The starting design was an antibody Fv modelled against a GIY-YIG domain-containing protein. Its heavy CDR3 lay along a target strand, its heavy CDR2 rested on a helix end and the following loop, and its light CDR1 covered a pair of tryptophans. All structures and binding outcomes here were predicted computationally, and none was measured.

Target: MDTHYVYILTNKSHTVLYVGRSKQLKQRLIQHKNNSTSTFTGKYNVHKLVYFETTKYVNNSIKRERQIKKWKREWKINLINGLNPDWKDLSEYI

Starting design: VH: QVQLVQSGAEVKKPGSSVKVSCKASGGSSSYIMYSWVRQAPGQGLEYLGYIISTIDTKNYNEKFKGRVTITADKSTSTAYMELSSLRSEDTAVYYCARGPVGSMDIYSYMAVWGQGTMVTVSS VL: DVVMTQSPLSLPVTLGQPASISCRSSQSYPDGYADFNLNWFQQRPGQSPRRLIYKISDRASGVPDRFSGSGSGTDFTLKISRVEAEDVGVYYCMQLLKVPITFGQGTKLEIK

In silico complex, binder last:
């Protein structure tokens, strides 16, 4: 059974939010940290994992990522605050 | 089936503290939220806070002005709520509730509730 | 804080008749946001609360199909199609998505 993730990254100052989807989130986070400045997360140093959700069903992850991407910043922040009010780096928990 | 068993009733004087325990029996708990809710006599439900013990993240209702502390012990599957500087209006039944978080497949916030712990604050 | 307002606060119902309880939030939620956080709880006399409905409309395990939930935006409803004696108690809506978690005031259902 594969695990599908929908996640939110931020930078050190918590000013930029990036919504992504991955089947292998740990490997994906390593890629984000090592990305060149030609990618969004590399250009803005958006590497801190502050939120994630899981599902067994790839279609649910696709739908969820699409939903969250459309939300205003306020609601993305509310989602983070609901799971991770301290905005801890959650990368060690995946 | 998960069951939550809370510590017994307590009678406290104003200004003191109380610590209520909530032990889970059964169930797995990779990403579990323990929430604390109270109910004063004849009143509705009031949120105190939660802990997600796996990632050690906490949220508190600011209404309690830092008087509440929520902790958990993963090795014993037990959550704790401590309320300090007790006042007579803190007299209530204190409930713990638990459910998994962080899954799109399991929408189980506060799925299971403990039996409640009566805390009476009187001089 | 998000305020959850229930109506009615007292609901006398004849056995076998339908009942409807309204819950209104002080904030409108974007599409798909309430899916995780709009819940209904039942508290029978002398008992702990139990979850009836989660995700606006999904029944928790062991909840009879005479209970149903619906709603969107700011307006949410719990319906009981045929009230039974065991349904006596207080019903609460709850939002979980924006901290702090808040409950409605409760609706006391009684058999008249």
């Amino acid at each position: 059974m594969d695990t599908h993730y929908v996640y939110i990254l931020t930078n050190k100052s918590h000013t930029v939010l990036y919504v992504g989807r991955s089947k292998q989130l740990k490997q994906r986070l390593i890629q984000h940290k090592n990305n060149s400045t030609s990618t969004f997360t590399g250009k803005y140093n958006v590497h801190k994992l502050v939120y994630f959700e899981t599902t067994k069903y790839v279609n649910n992850s696709i739908k969820r990522e699409r939903q969250i991407k459309k939300w205003k910043r306020e609601w993305k922040i509310n989602l983070i605050n609901g799971l991770n009010p301290d905005w801890k780096d959650l990368s060690e928990y995946i | 089936q998960v069951q939550l068993v809370q510590s017994g009733a307590e009678v406290k004087k104003p200004g003191s503290s109380v610590k209520v325990s909530c032990k889970a029996s059964g169930g797995s708990s990779s990403y579990i939220m323990y929430s604390w809710v109270r109910q004063a006599p004849g009143q509705g439900l009031e949120y105190l806070g939660y802990i997600i013990s796996t990632i050690d993240t906490k949220n508190y209702n600011e209404k309690f002005k830092g008087r509440v502390t929520i902790t958990a012990d993963k090795s014993t599957s037990t959550a704790y709520m401590e309320l300090s500087s007790l006042r007579s209006e803190d007299t209530a039944v204190y409930y713990c509730a638990r459910g998994p978080v962080g899954s799109m497949d399991i929408y189980s916030y506060m799925a299971v509730w403990g039996q409640g712990t009566m805390v009476t604050v009187s001089s | 804080d998000v305020v959850m307002t229930q109506s009615p606060l007292s609901l006398p119902v004849t056995l076998g008749q339908p009942a409807s309880i309204s819950c209104r939030s002080s904030q409108s939620y974007p599409d798909g946001y309430a899916d995780f956080n709009l819940n209904w709880f039942q508290q029978r006399p002398g008992q702990s609360p139990r979850r009836l409905i989660y995700k606006i409309s999904d029944r928790a395990s062991g909840v009879p199909d005479r209970f149903s939930g619906s709603g969107s935006g700011t307006d949410f409803t719990l319906k009981i199609s045929r009230v039974e004696a065991e349904d006596v108690g207080v019903y609460y809506c709850m939002q979980l998505l924006k901290v702090p978690i808040t409950f409605g005031q409760g609706t006391k259902l009684e058999i008249k």

Numbering runs sequentially along each chain. Binder residues are marked heavy or light, and all others belong to the target. Each variant was made from the reference, the best design so far, and compared with it.

## Variant 1

Heavy Val101 to Trp, heavy Asp105 to Gln and light Asp31 to Met replaced residues touching Leu83, Thr55 through Tyr57, and Trp71, respectively. The reference was predicted to remain much the better binder. The tryptophan found no steady partner and the glutamine moved to Glu53 and Thr54, suggesting a disturbed fit along the strand.

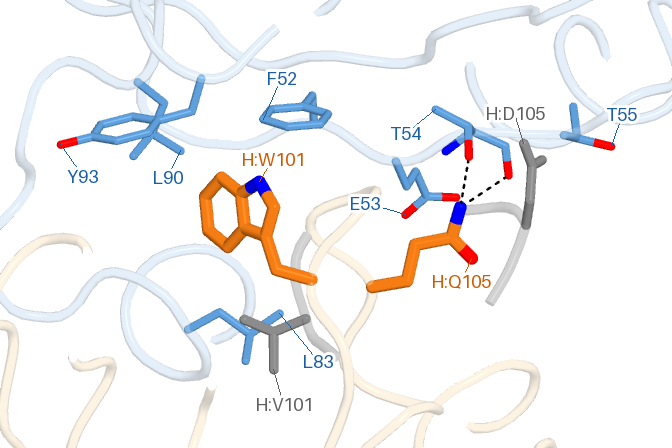
Heavy Asp105 to Gln and Val101 to Trp near target Glu53, Thr54 and Leu83, with old side chains gray, new ones orange and the target blue. These views use one predicted model apiece and draw its polar contacts as dashes; the text counts only contacts that most of the models share.

## Variant 2

Heavy Thr57, on Pro85, became Trp; heavy Ser103, grazing Thr54, became Leu; and light Gly32, grazing Arg64, Gln67 and Trp71, became Tyr. This was a far weaker predicted hit. No reliable pose emerged, so crowding by the larger side chains was only a guess.

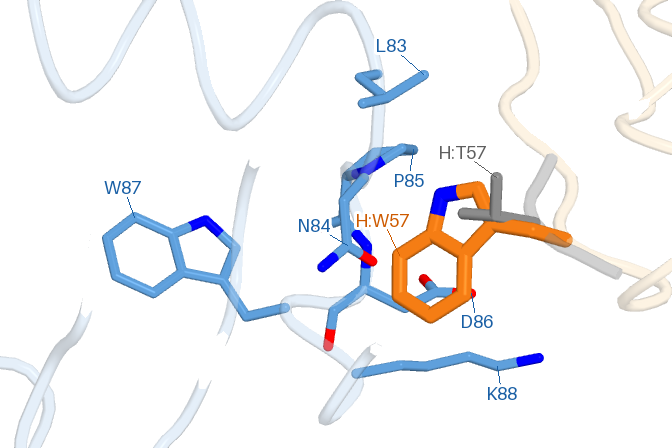
Heavy Thr57 to Trp, laid onto the earlier pose beside target Leu83 through Lys88.

## Variant 3

Heavy Tyr31, on Phe52, became Phe; light Gly32, near Trp71, became Thr; and light Phe36, on Arg64, became Gly. The computed binding call was essentially no change. Heavy Phe31 added Leu83 and Tyr93, while neither light replacement held a contact, so gains and losses may have cancelled. The replacements were not kept.

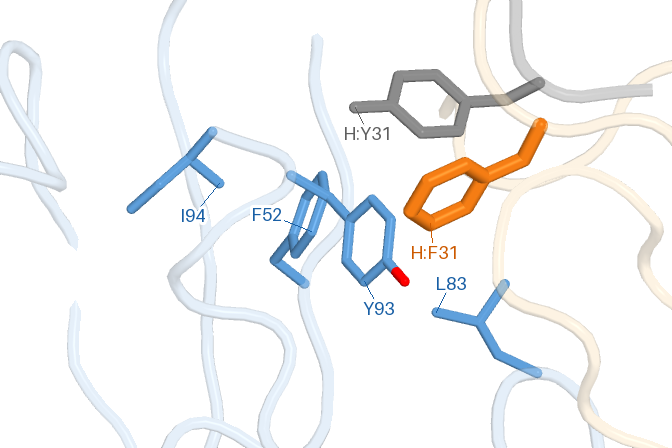
Heavy Tyr31 to Phe beside target Phe52, Leu83 and Tyr93.

## Variant 4

Heavy Ile55, touching Lys88, Leu90 and Tyr93, became Leu. Heavy Met104, nestled among Val6, Glu53 through Thr55, Ser61 and Arg64, became His, and light Asp31, bonded to Trp71, became Val. Predicted binding strongly favored the reference. The leucine retained Leu90 and Tyr93, but the valine lost Trp71 and the histidine moved to Phe52. Vacating the methionine's pocket probably contributed.

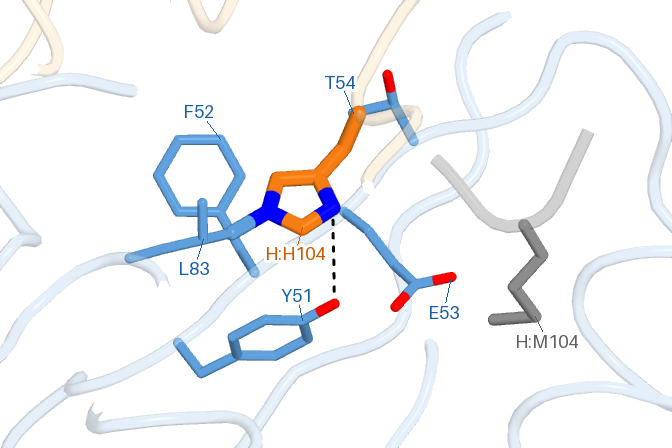
Heavy Met104 to His near target Phe52, Glu53 and Thr54.

## Variant 5

Heavy Tyr50 to Phe and heavy Asp105 to Thr changed residues hydrogen-bonded to Gly82 and to Thr55 and Lys56, while light Tyr33 to Arg changed the ring against Trp71 and Trp75. The result was a weaker predicted hit. The phenylalanine met Pro85, the threonine only brushed Leu83, and the arginine had no steady partner. Lost hydrogen bonds and aromatic packing could both have mattered.

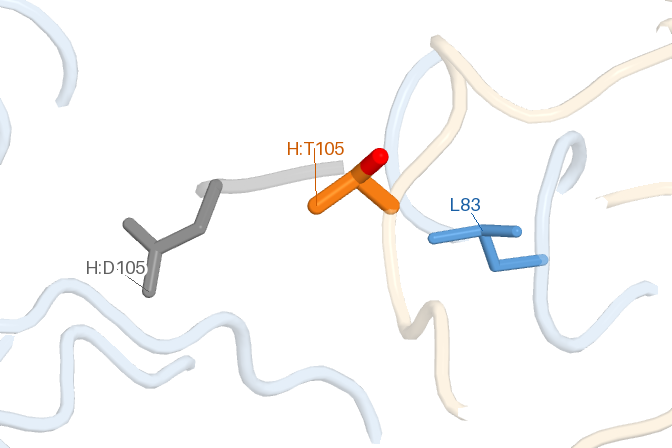
Heavy Asp105 to Thr near target Leu83.

## Variant 6

Heavy Ile52 to His, light Tyr29 to Trp and light Asp31 to Glu altered the partners of Leu83, Trp75 and Trp71. The predicted call was a loss. The histidine kept Leu83, but the tryptophan lost Trp75 and the glutamate only skimmed Trp71. Heavy Gly102 also lost its backbone pairing with Thr54, suggesting loosening in both chains.

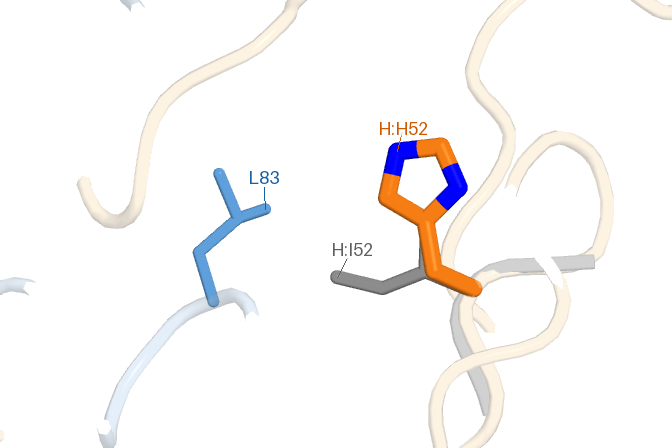
Heavy Ile52 to His beside target Leu83.

## Variant 7

Light Tyr33, lying against Trp71 and Trp75, became Gln. The reference was expected to bind far better. Glutamine kept only Trp71, the pose shifted, and heavy CDR3 lost strand contacts. The broad tyrosine ring probably helped orient the whole Fv.

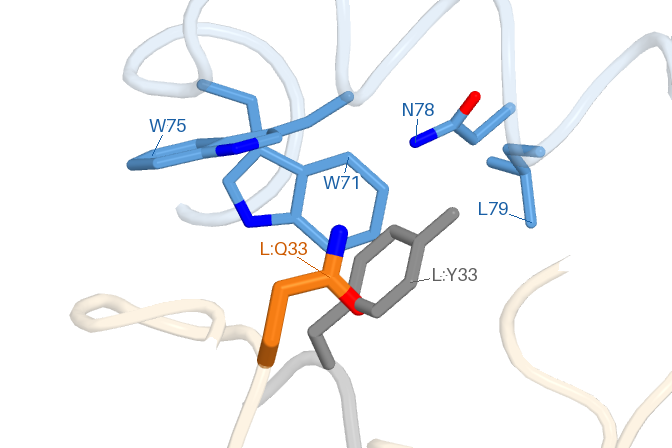
Light Tyr33 to Gln near target Trp71, Trp75, Asn78 and Leu79.

## Variant 8

Heavy Asn59, grazing Pro85, became Ile; heavy Gly102, backbone-paired with Thr54, became Ala; and light Tyr33, on the tryptophans, became Leu. The modelled hit was much weaker. In a shifted pose, isoleucine met Gly82 and Pro85, but neither alanine nor leucine held the target. Either loss might have outweighed the new packing.

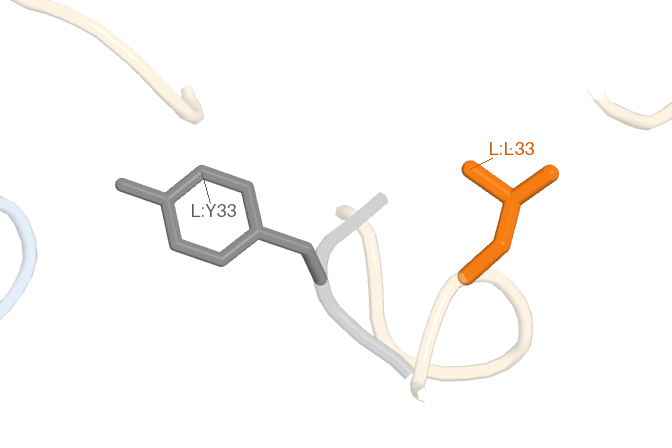
Light Tyr33 to Leu, with no target residue close enough to draw.

## Variant 9

Heavy Ser103, only lightly touching Thr54, became Asn. The computed call was a loss. Asparagine brushed Thr3 and Thr54, while heavy Gly102 lost its backbone pairing and heavy Met104 lost Val6. The small serine may have supported the loop shape that its neighbors needed.

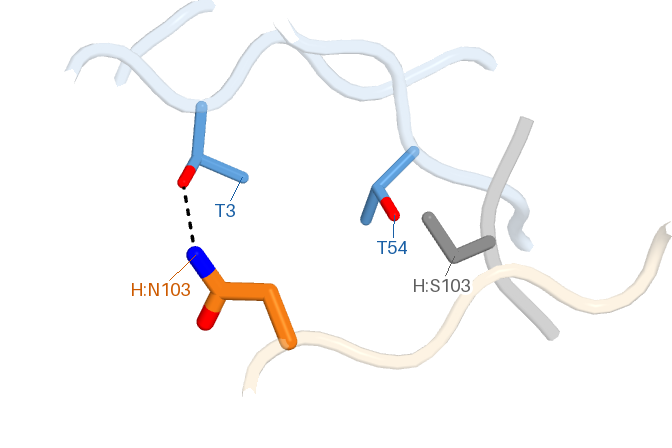
Heavy Ser103 to Asn near target Thr3 and Thr54.

## Variant 10

Heavy Met104, filling the pocket between Val6, the Thr54 strand and the Arg64 helix, became Asn. The reference remained the better predicted binder by far. Asparagine merely grazed Thr54, the pose moved, and heavy Asp105 lost Thr55. A short polar amide apparently could not stand in for a long, flexible hydrophobic side chain.

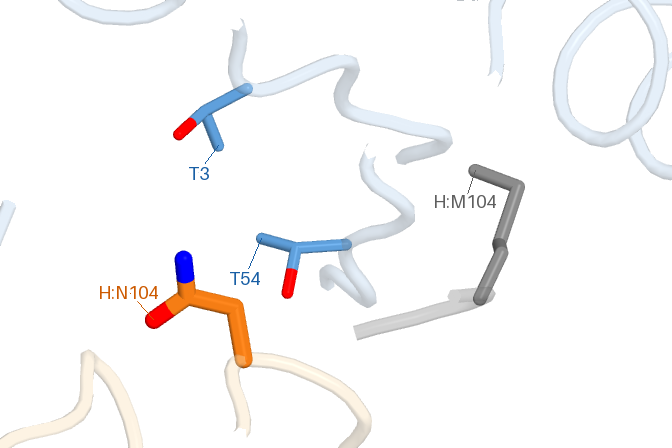
Heavy Met104 to Asn near target Thr3 and Thr54.

## Variant 11

Heavy Met104 to Arg and light Tyr33 to Pro replaced the pocket residue and the ring on the tryptophans, while light Val99, skimming Asn81 and Gly82, became Leu. This was a far weaker predicted hit, and it could not be placed reliably. Changing both apparent anchors was a plausible cause, though no contacts could confirm it.

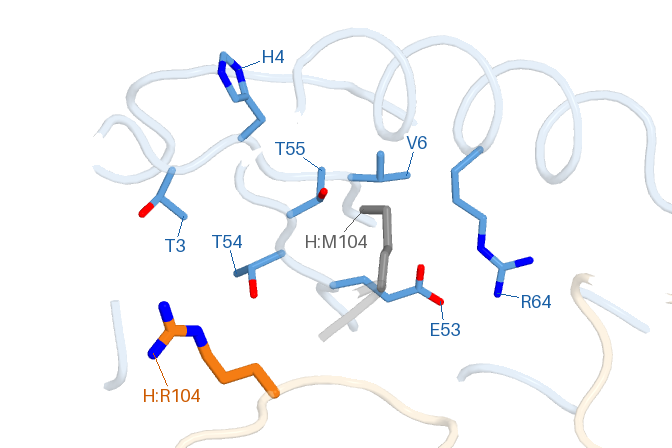
Heavy Met104 to Arg, laid onto the earlier pose near target Val6, Thr54 and Arg64.

## Variant 12

Light Asp31, whose backbone hydrogen-bonded to Trp71, became Met. The predicted call was a large loss. Methionine made no lasting contact, light Tyr33 lost Trp75, and light Phe36 lost Arg64. Since the original bond came from the backbone, the aspartate probably acted indirectly, through loop shape or charge.

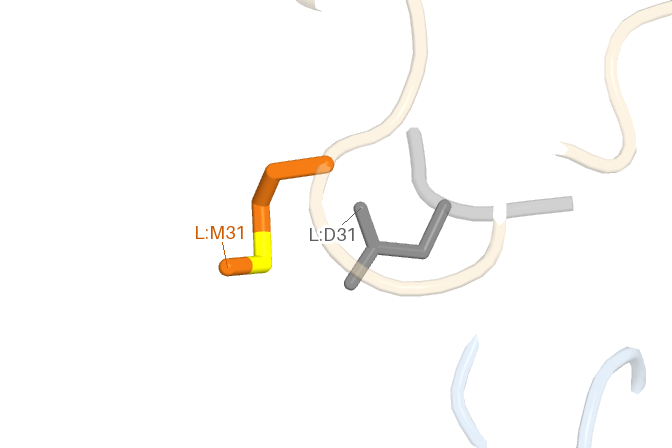
Light Asp31 to Met, with no target residue within drawing range.

## Variant 13

Heavy Tyr31, on Phe52, became Asn; heavy Lys58, grazing Pro85 and Asp86, became Arg; and heavy Asp105, bonded to Thr55 and Lys56, became Leu. The reference was predicted to bind better. The pose shifted, with asparagine disengaged, arginine skimming Pro85 and leucine on Leu83. Leucine's side chain cannot hydrogen-bond, which likely contributed.

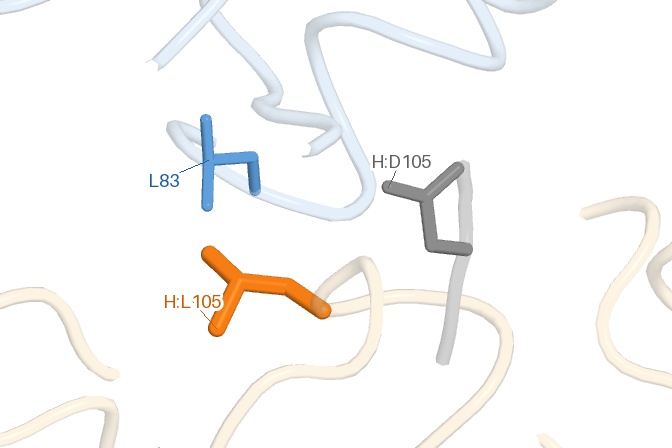
Heavy Asp105 to Leu near target Leu83.

## Variant 14

Heavy Tyr31, on Phe52, became Phe; heavy Tyr109, without a steady contact, became Val; and light Asp31, bonded to Trp71, became Glu. This was a stronger predicted hit and became the reference, carrying all three replacements forward. Phenylalanine added Tyr93, valine stayed uninvolved, and glutamate brushed Gln67 and Trp71. Heavy Tyr50 gained Pro85, and heavy Thr57 hydrogen-bonded to Asp86. Similar gains had appeared in variant 3 without benefit, so no single replacement could take the credit.

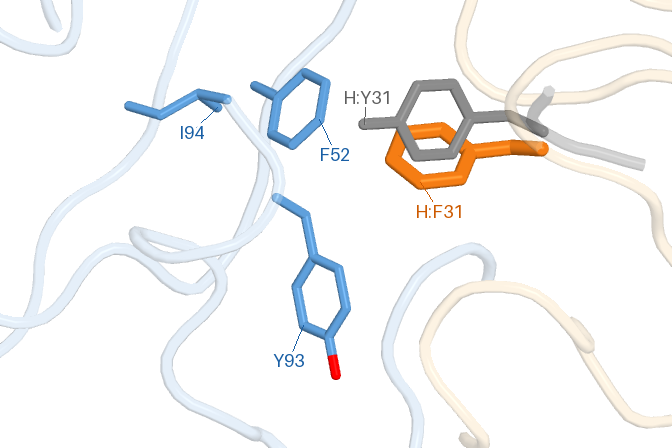
Heavy Tyr31 to Phe beside target Phe52, Tyr93 and Ile94.

## Variant 15

Heavy Val101, resting on Leu83, became Tyr. The computed call was a large loss. Tyrosine found no steady partner, the pose moved, heavy Ile52 lost Leu83, and heavy Asp56 lost its salt bridge to Lys88. Like the earlier tryptophan, the ring was probably too bulky here.

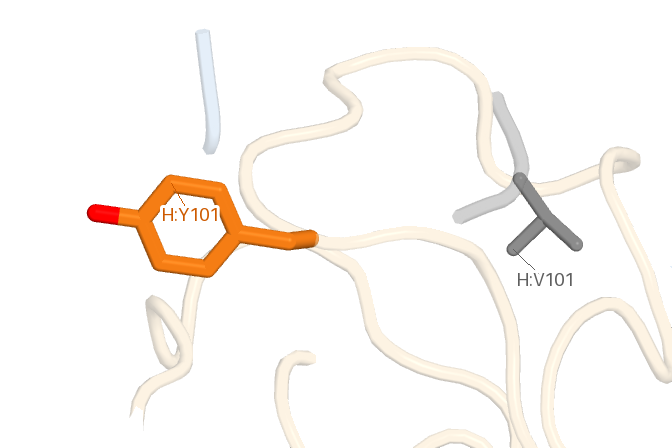
Heavy Val101 to Tyr, with no target residue near enough to show.

## Variant 16

Heavy Phe31, on Phe52 and Tyr93, reverted to Tyr; heavy Thr57, against Asn84 through Asp86, became Arg; and light Tyr33, now touching Trp71, Asn78 and Leu79, became Ile. The reference was expected to bind far better. No dependable pose was available to explain why, though removing the light-chain ring had been costly by itself before.

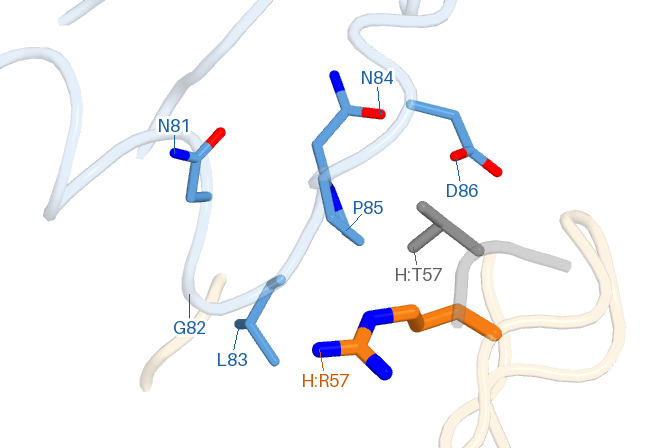
Heavy Thr57 to Arg near target Asn81 through Asp86.

## Variant 17

Heavy Phe31, against Phe52 and Tyr93, became Ile. This stronger predicted hit became the new reference. Isoleucine kept only Phe52, but heavy CDR2 resettled: heavy Ile55 gained Leu83, and heavy Thr57 traded Pro85 for Lys88 and a bond to the Leu83 backbone. Heavy Tyr50 gave up Asn81 and Pro85. The smaller hydrophobic side chain may have let the neighboring loop sit better.

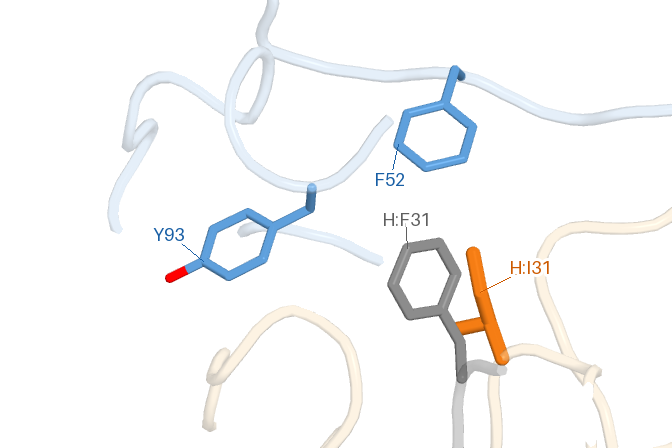
Heavy Phe31 to Ile beside target Phe52 and Tyr93.

## Variant 18

Heavy Met33, just reaching Gly82, became Phe. The predicted call was a large loss. The ring only grazed Gly82 and Leu83, while heavy Thr57 lost Asn84 and light Val99 lost Asn81. A rigid ring may have fitted poorly, but these modest changes did not explain so large a drop.

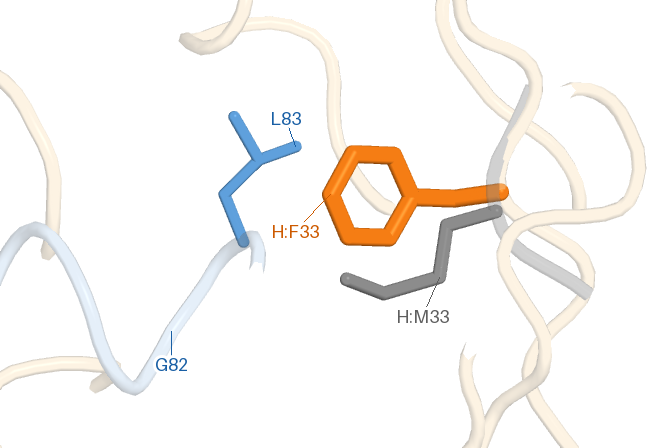
Heavy Met33 to Phe near target Gly82 and Leu83.

## What the target wanted

The best predicted binder was variant 17, which differed from the start by heavy Tyr31 to Ile, heavy Tyr109 to Val and light Asp31 to Glu. Its interface was modelled with confidence.

Final design: VH: QVQLVQSGAEVKKPGSSVKVSCKASGGSSSIIMYSWVRQAPGQGLEYLGYIISTIDTKNYNEKFKGRVTITADKSTSTAYMELSSLRSEDTAVYYCARGPVGSMDIYSVMAVWGQGTMVTVSS VL: DVVMTQSPLSLPVTLGQPASISCRSSQSYPEGYADFNLNWFQQRPGQSPRRLIYKISDRASGVPDRFSGSGSGTDFTLKISRVEAEDVGVYYCMQLLKVPITFGQGTKLEIK

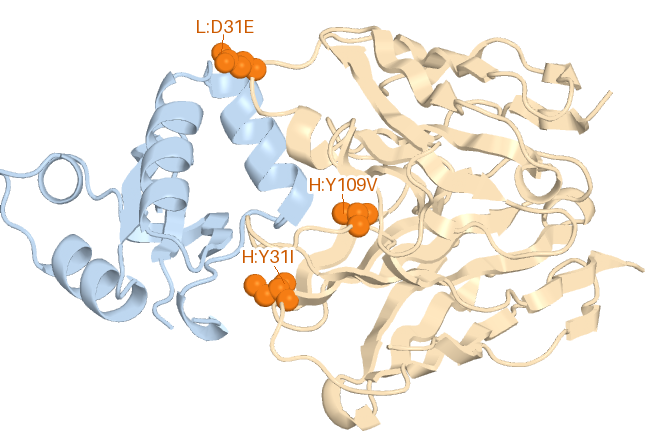
The final complex, with the target pale blue, the binder pale orange and side chains that differ from the start as orange spheres.

The predictions favored a heavy CDR3 paired with the Thr54 backbone, with small residues at heavy 102 and 103, methionine in the pocket at heavy 104, and aspartate at heavy 105 bonding to Thr55 and Lys56. The evidence for heavy 102 and 105 came only from combined replacements. They also favored tyrosine at light 33 against the target tryptophans, an acidic residue at light 31, and a compact hydrophobic side chain at heavy 31 against Phe52, with heavy Ile52, Ile55 and Thr57 seated around Leu83 and the following loop.

They disfavored short polar replacements for heavy Met104, loss of the ring at light 33, methionine at light 31, and aromatic bulk at heavy 33 or 101. Even side chains that scarcely reached the target could be costly to enlarge, probably because they positioned the residues carrying the interface.